An antibody Fv against a Lecanorineae MIT domain-containing protein

The Fv covers a largely helical surface of the target, an MIT domain-containing protein from Lecanorineae, where hydrophobic side chains lie among charged ones beside a short loop. All structures and outcomes here are computed predictions, with no binding measurements behind them.

Target: MASLIYDSRKEILSEALHKAENAVFFDDRGNYADAIRAYGSSCALLGQVMRTTLKSVDRATVETIRTSYIKRIYELQGSLGPMSPRF

Starting Fv: VH: EVQLVESGGGLVQPGGSLRLSCAASGFTFSSYRMNWVRQAPGKGLEWVSYISTSSVIIYYADSVKGRFTISRDNAKNSLYLQMNSLRAEDTAVYYCARRPRPSPKKKTPTGLAYWGQGTLVTVSS VL: DIVMTQSPLSLPVTPGEPASISCRSSQSVLYSNGKTFLDWYLQKPGQSPQLLIYLVSNRVSGVPDRFSGSGSGTDFTLKISRVEAEDVGVYYCMQDLNLATFGQGTRLEIK

Predicted starting complex, target first:
Amino acid sequence: MASLIYDSRKEILSEALHKAENAVFFDDRGNYADAIRAYGSSCALLGQVMRTTLKSVDRATVETIRTSYIKRIYELQGSLGPMSPRF
Amino acid sequence: EVQLVESGGGLVQPGGSLRLSCAASGFTFSSYRMNWVRQAPGKGLEWVSYISTSSVIIYYADSVKGRFTISRDNAKNSLYLQMNSLRAEDTAVYYCARRPRPSPKKKTPTGLAYWGQGTLVTVSS
Amino acid sequence: DIVMTQSPLSLPVTPGEPASISCRSSQSVLYSNGKTFLDWYLQKPGQSPQLLIYLVSNRVSGVPDRFSGSGSGTDFTLKISRVEAEDVGVYYCMQDLNLATFGQGTRLEIK
């Protein structure tokens, strides 16, 4: 039953990865509105992970990834006008 | 000026390992997704691998899956390809290529506009 | 995998005359946003590949206007209105909708 606790956070990370895959797919193909939404969803899920107890290296890794997605959202929004990030 | 310089090619026996490097300069490396593409002598181009800016999303061609590992070090402006269990059919010139960073406001090419000079890998007994 | 098939594989051309290269994909490379992810590359002798045309018909800056791309769905064409000696090399089409794949190449030669 220890795997149930690990599986719960693993499910959140798996969904964050799925959203990141979609975001990169949309971004590569110029579907910027959907890219922004998918990056934002991934960021929100990574934010949930960061509210858990993590080793400092893992926390730094997740924060770096999340920061890069937020930066990309702002870059794409500057190109799209009034659409705001949703985290 | 955008520059990509591959290195680490050479002669290796079947079953051996080799690590390729691609040194990037003249642009913000961490903002760009990257590809490896190879070309066997006298043959066409074959896409090998893809890596996203943060290394979270990675893809491989079926022909190399499980044997090759793409990685990057954004602090060192470097892209890598670790090649294990090498086979004769892996003999090729290996190129790194920068993927575009598209923008809705600026018409930017969506293809592979920047390539290195390539590094030759020869797998032979 | 999306298979890309080029024809002809060898294309001798007299300077000043037109050239046409066909590329067919095994399935559509059209994305739902209306973009068709079909590129053309030239590899000149002894050089790395260079991007000529992206999204079917868009010339990269610096590519002469004698190069044009067209097509839709699964059928694409690269045309050179008047071949020059500097156009010699191997031309590749590539799809980038799903895990990039290249055509086998068309070798253009002056003759």

H: and L: mark heavy- and light-chain residues, numbered sequentially along each chain; target residues have no prefix. Initially, CDR-H2 lies over A20, E21, V24 and I65, CDR-H3 reaches Y32, R72 and E75, and the light chain gathers around R29. Each mutant is made from the running best and compared with it.

1. H:I57->R + H:P102->K + H:K105->L comes out far behind in the prediction. H:I57 had rested against A20, E21 and V24, H:P102 against Y32, and H:K105 had hydrogen-bonded to the G78 backbone. The mutant has no reliable placement, and the mutations cannot be judged separately.

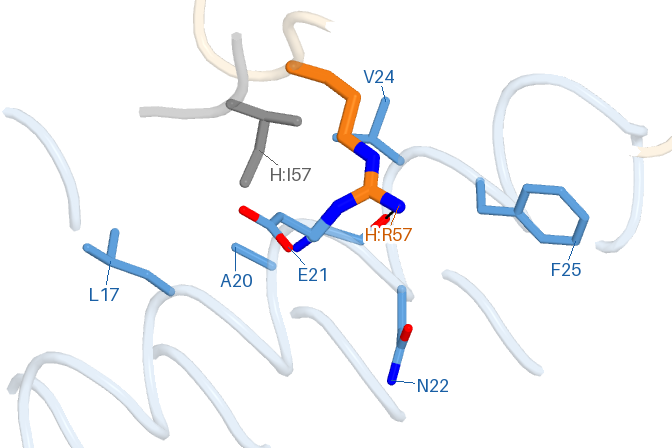
H:I57->R near A20, E21 and V24, with the old side chain gray, the new one orange and target residues blue. Dashes in these pictures mark polar contacts in a single prediction; only those that persist from model to model count as bonds in the text.

2. H:S31->D + H:R99->T + L:Y31->F is less likely to bind, by the model. H:D31 turns a glancing contact with K71 into a salt bridge but sits near the like-charged E75. H:T99 gives up the salt bridge to D28, and L:F31, lacking a hydroxyl, stays against F25 and R29 without the hydrogen bond to N31. The polar losses may outweigh the gain.

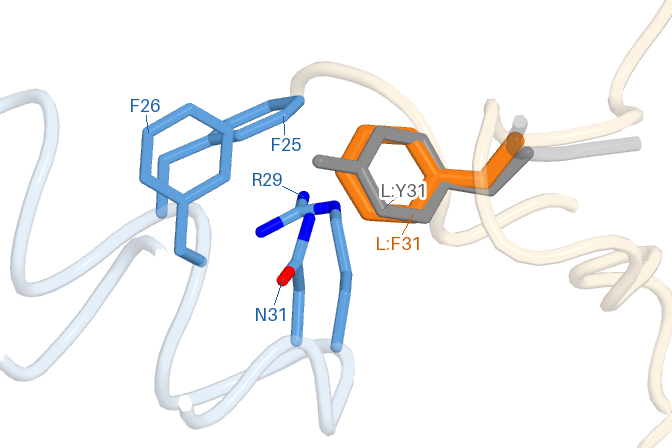
L:Y31->F with F25, F26, R29 and N31.

3. L:L97->S is predicted to be severely damaging. This CDR-L3 leucine hydrogen-bonds to R29 through its backbone, which serine could also do, yet the model no longer settles on a pose. The leucine side chain may help shape the loop.

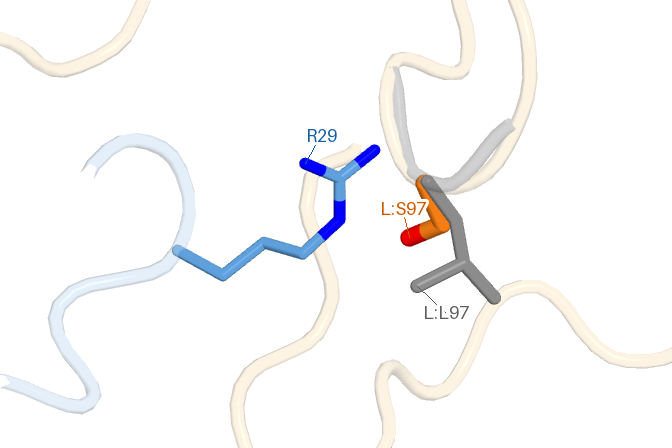
L:L97->S near R29, overlaid on the earlier pose.

4. With H:R99->F, the model makes binding much less likely. The arginine, in CDR-H3, formed a salt bridge with D28, and the mutant cannot be placed with confidence. A neutral ring is presumably a poor partner for that carboxylate.

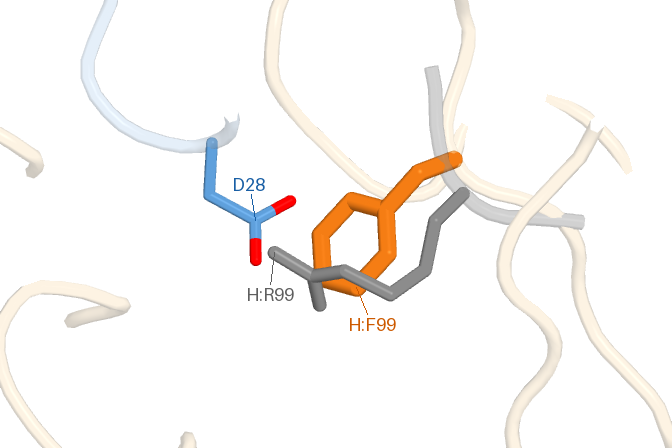
H:R99->F near D28, overlaid on the earlier pose.

5. H:P102->D comes out far ahead in the prediction and becomes the running best. Proline lay against Y32; aspartate hydrogen-bonds to it and keeps the backbone hydrogen bond to R72. Further along CDR-H3, H:K107 also gains a hydrogen bond to Y32. The benefit likely comes from giving the tyrosine hydroxyl polar partners, perhaps helped by a less constrained backbone.

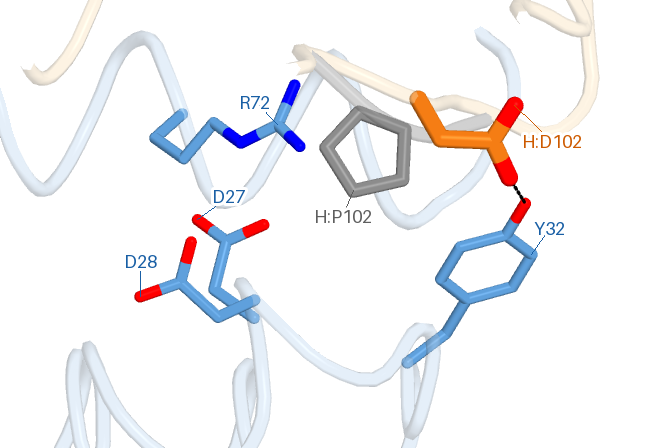
H:P102->D with D27, D28, Y32 and R72.

6. H:I57->M + H:Y59->K + H:P104->M falls far behind in the prediction. H:M57 leaves the A20, E21 and V24 patch, and H:K59, despite its complementary charge, does not replace the tyrosine's hydrogen bond to E21. H:M104 keeps Y32 and L76 but loses G78. The Fv shifts, making new CDR-H2 contacts with E21 and V24 while breaking the H:R33 salt bridge to D27 and the H:Y50 hydrogen bond to D28.

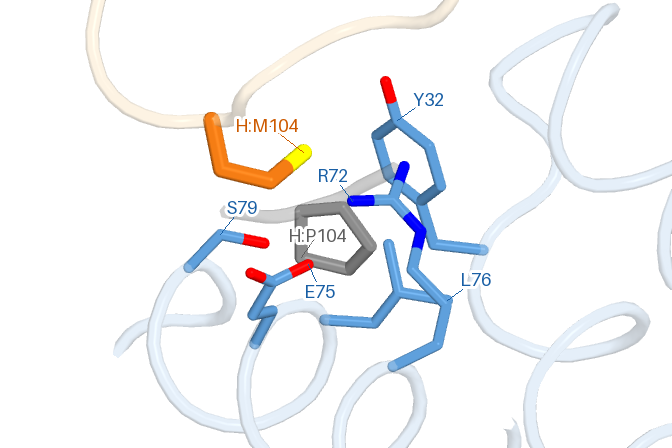
H:P104->M with Y32, L76 and S79, the old binder overlaid on the new pose.

7. The model finds L:L97->F strongly damaging. The leucine's backbone bonded to R29, and the mutant has no dependable pose. Since a larger side chain fails as a smaller one did, leucine's shape may matter, although the contacts do not show how.

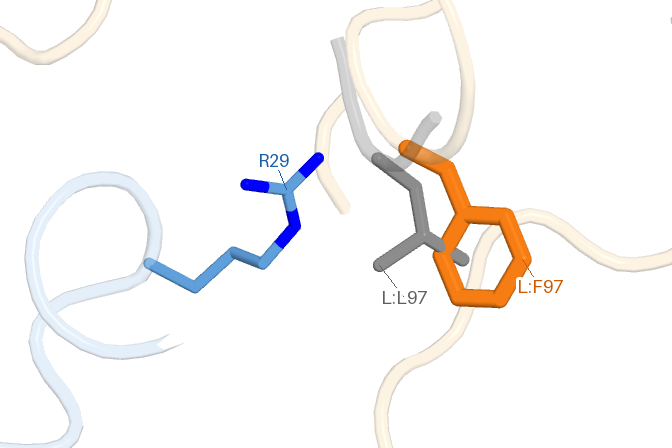
L:L97->F near R29, overlaid on the earlier pose.

8. H:K107->E is much less likely to bind, by the model. The lysine's hydrogen bond to Y32 disappears, the glutamate finds no lasting partner, and the pose moves. Reversing the charge might also disturb CDR-H3, which now carries the acidic H:D102.

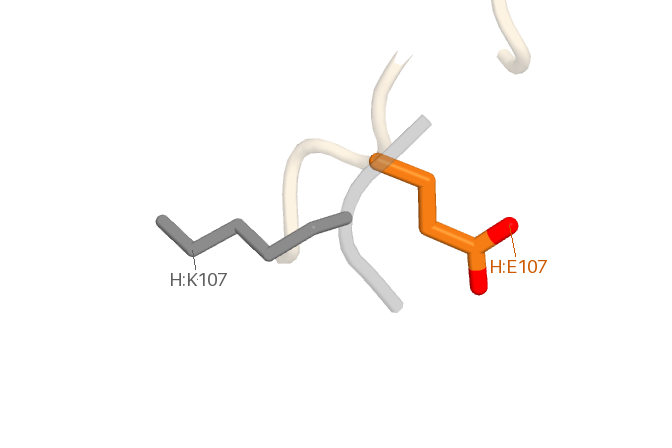
H:K107->E, with the old binder overlaid on the new pose and no target residue close enough to draw.

9. For H:S52->T + H:Y59->L + L:L99->I, the predicted damage is large. H:S52 only grazed V24 and L:L99 had no persistent contact, whereas H:Y59 lay against E21 and hydrogen-bonded to it. No convincing pose remains. Losing the tyrosine is the obvious suspect, though it is not isolated here.

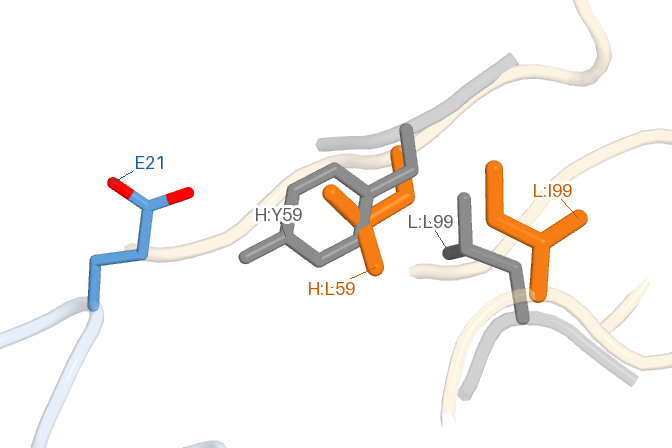
H:Y59->L and L:L99->I with E21, overlaid on the earlier pose.

10. H:K105->S + L:Y31->T + L:N98->H ends up far behind in the prediction. H:K105 had bonded to the G78 backbone, L:Y31 had covered F25, R29 and N31, and L:N98 had brushed R29. The mutant's placement is uncertain, plausibly because serine and threonine lack the reach of the residues they replace.

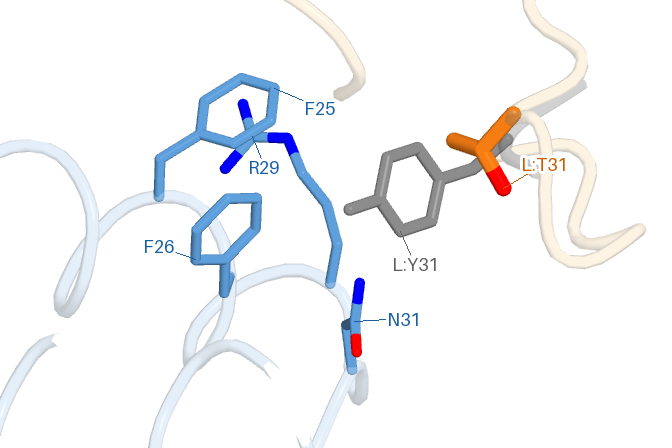
L:Y31->T near F25, R29 and N31, overlaid on the earlier pose.

11. H:S54->F + H:T110->L + L:N98->K is predicted to be advantageous and becomes the running best. In CDR-H2, H:F54 trades a hydrogen bond to S68 for packing across T64, I65 and S68. H:L110 newly skims D28, R29 and G30, while L:K98 brushes R29 as the asparagine did. Elsewhere, H:R33 settles against V24 and D27, and H:D102 against Y32. Covering the helix around I65 with a ring is a plausible gain, but the credit belongs to the combination.

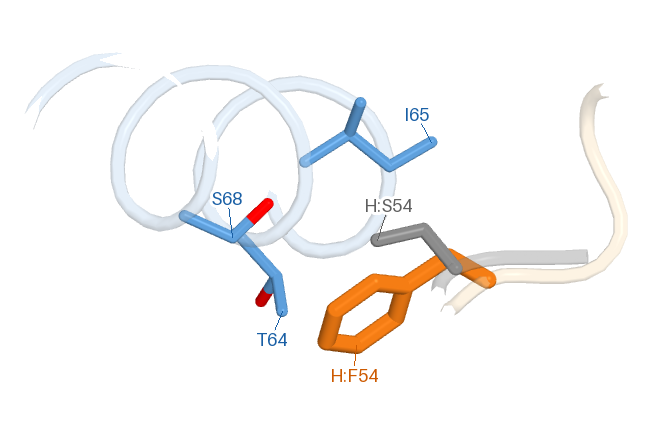
H:S54->F with T64, I65 and S68.

12. H:R99->H comes out behind in the prediction. Histidine, shorter and mostly neutral, only grazes D28 where arginine made a salt bridge. H:Y50 gains contact with V24, but the new packing of H:R33 and H:D102 is lost. Together with the threonine and phenylalanine mutants, this suggests that D28 needs a long, positive partner here.

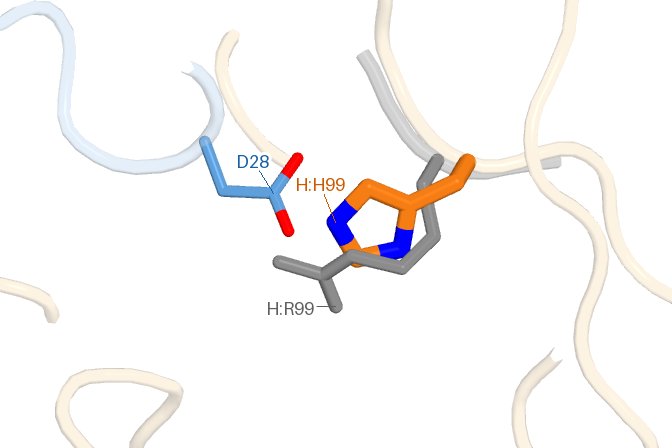
H:R99->H beside D28.

13. By the model, L:D96->G makes binding far less likely. The backbone hydrogen bond to R29 survives, but H:R99 loses its salt bridge to D28, H:R33 its packing against D27, and H:I57 its contact with V24. The aspartate may support neighbouring loops, or glycine may leave CDR-L3 too flexible.

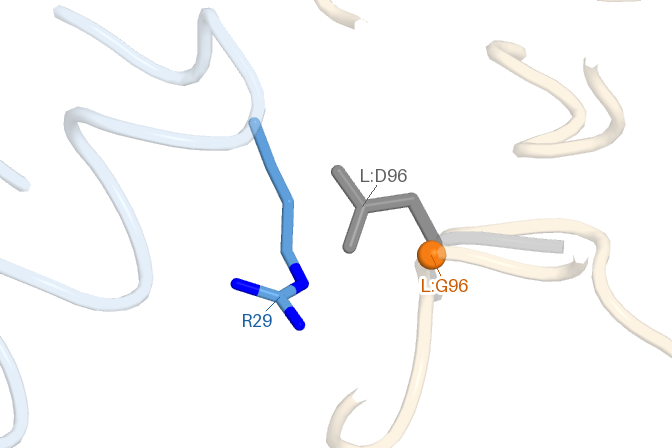
L:D96->G beside R29.

14. L:Y31->S is predicted to be very damaging. This CDR-L1 tyrosine spanned F25, R29 and N31 and hydrogen-bonded to N31; with serine, no trustworthy pose emerges. A hydroxyl alone seems insufficient without the ring that positions it and covers the surface.

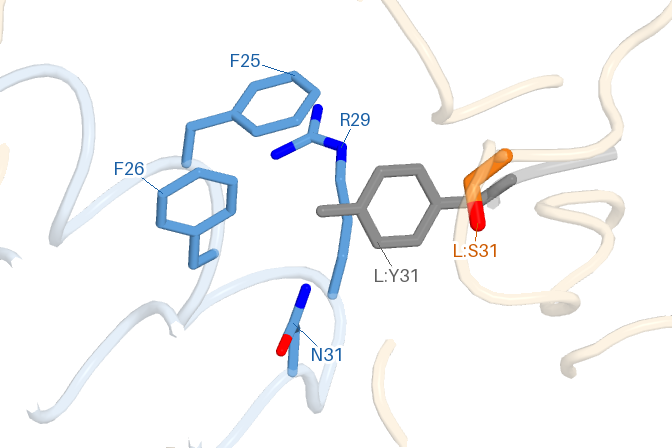
L:Y31->S near F25, R29 and N31, overlaid on the earlier pose.

15. The prediction puts H:Y59->H + H:S103->L + L:L97->I far behind. H:H59 lets go of E21, H:L103 rests against E75 where serine made only light contacts, and L:I97 keeps the backbone bond to R29. The Fv shifts, bringing H:F54 onto L17 and breaking the H:R33 link to D27 and the H:Y50 link to D28. This echoes mutant 6, which also replaced H:Y59, so the tyrosine may help hold the pose.

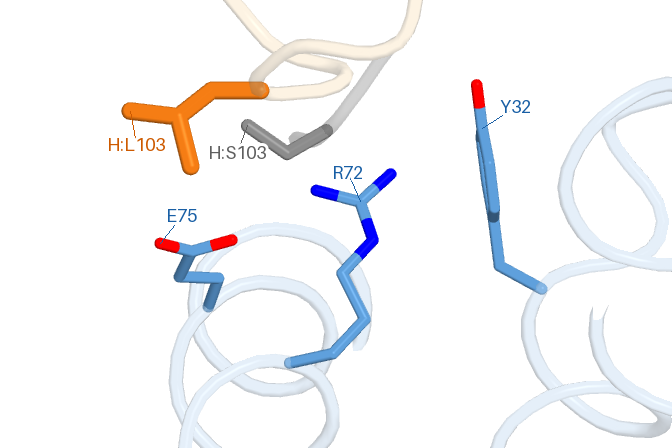
H:S103->L with Y32, R72 and E75.

16. L:N33->F + L:F37->I + L:L97->F is far less likely to bind, by the model. L:F33 exchanges a hydrogen bond to the R29 backbone for packing against N31, from which L:Y31 withdraws. L:I37 still touches R29, and L:F97 keeps its backbone bond, so a ring there does not always abolish the pose. R29 gains a salt bridge from L:D96 and a backbone bond from L:K98, but these apparently fail to compensate, and H:R33 now sits near the like-charged R72.

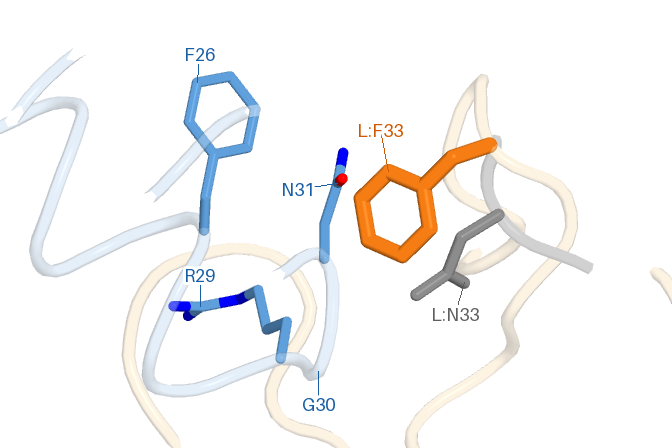
L:N33->F with R29, G30 and N31.

17. H:D102->P, restoring the original residue, comes out far behind in the prediction. Proline keeps the packing against Y32 and the backbone bond to R72, but cannot hydrogen-bond to the tyrosine. H:R33 also loses packing against V24 and D27, and H:K105 against G78. The aspartate's predicted advantage therefore holds in both backgrounds.

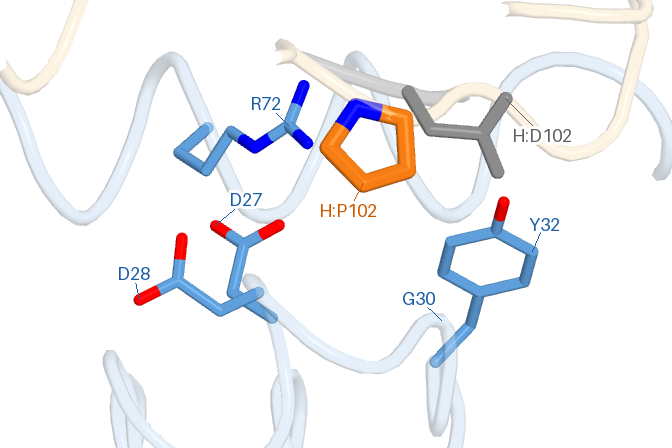
H:D102->P with D27, D28, Y32 and R72.

The overall best is mutant 11, carrying H:S54->F + H:P102->D + H:T110->L + L:N98->K. It comes out far ahead of the starting Fv in the prediction, with a confidently modelled interface.

Final Fv: VH: EVQLVESGGGLVQPGGSLRLSCAASGFTFSSYRMNWVRQAPGKGLEWVSYISTFSVIIYYADSVKGRFTISRDNAKNSLYLQMNSLRAEDTAVYYCARRPRDSPKKKTPLGLAYWGQGTLVTVSS VL: DIVMTQSPLSLPVTPGEPASISCRSSQSVLYSNGKTFLDWYLQKPGQSPQLLIYLVSNRVSGVPDRFSGSGSGTDFTLKISRVEAEDVGVYYCMQDLKLATFGQGTRLEIK

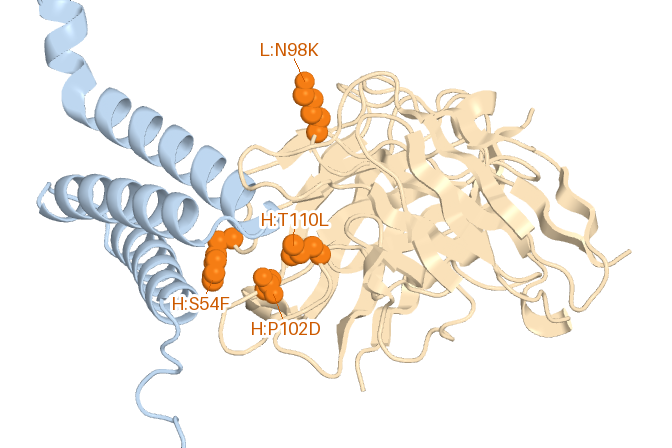
The final complex, with the target pale blue, the binder pale orange and side chains that differ from the start as orange spheres.

For this target, the predictions favor arginines facing D27 and D28, particularly H:R99 alongside H:R33, with H:Y50 hydrogen-bonding to D28. They favor polar partners for Y32, namely aspartate at H:102 and lysine at H:107. Around R29 and N31, they favor tyrosine at L:31 and an unchanged L:D96 and L:L97, even though those last two contact R29 through the backbone. With support only from combined mutations, they also favor phenylalanine at H:54 over I65, isoleucine at H:57 against V24, and tyrosine at H:59 for E21. The changes to avoid are removing the charge at H:99, reversing it at H:107, putting proline at H:102, shrinking L:Y31, and treating a CDR-L3 side chain as dispensable because only its backbone bonds to the target.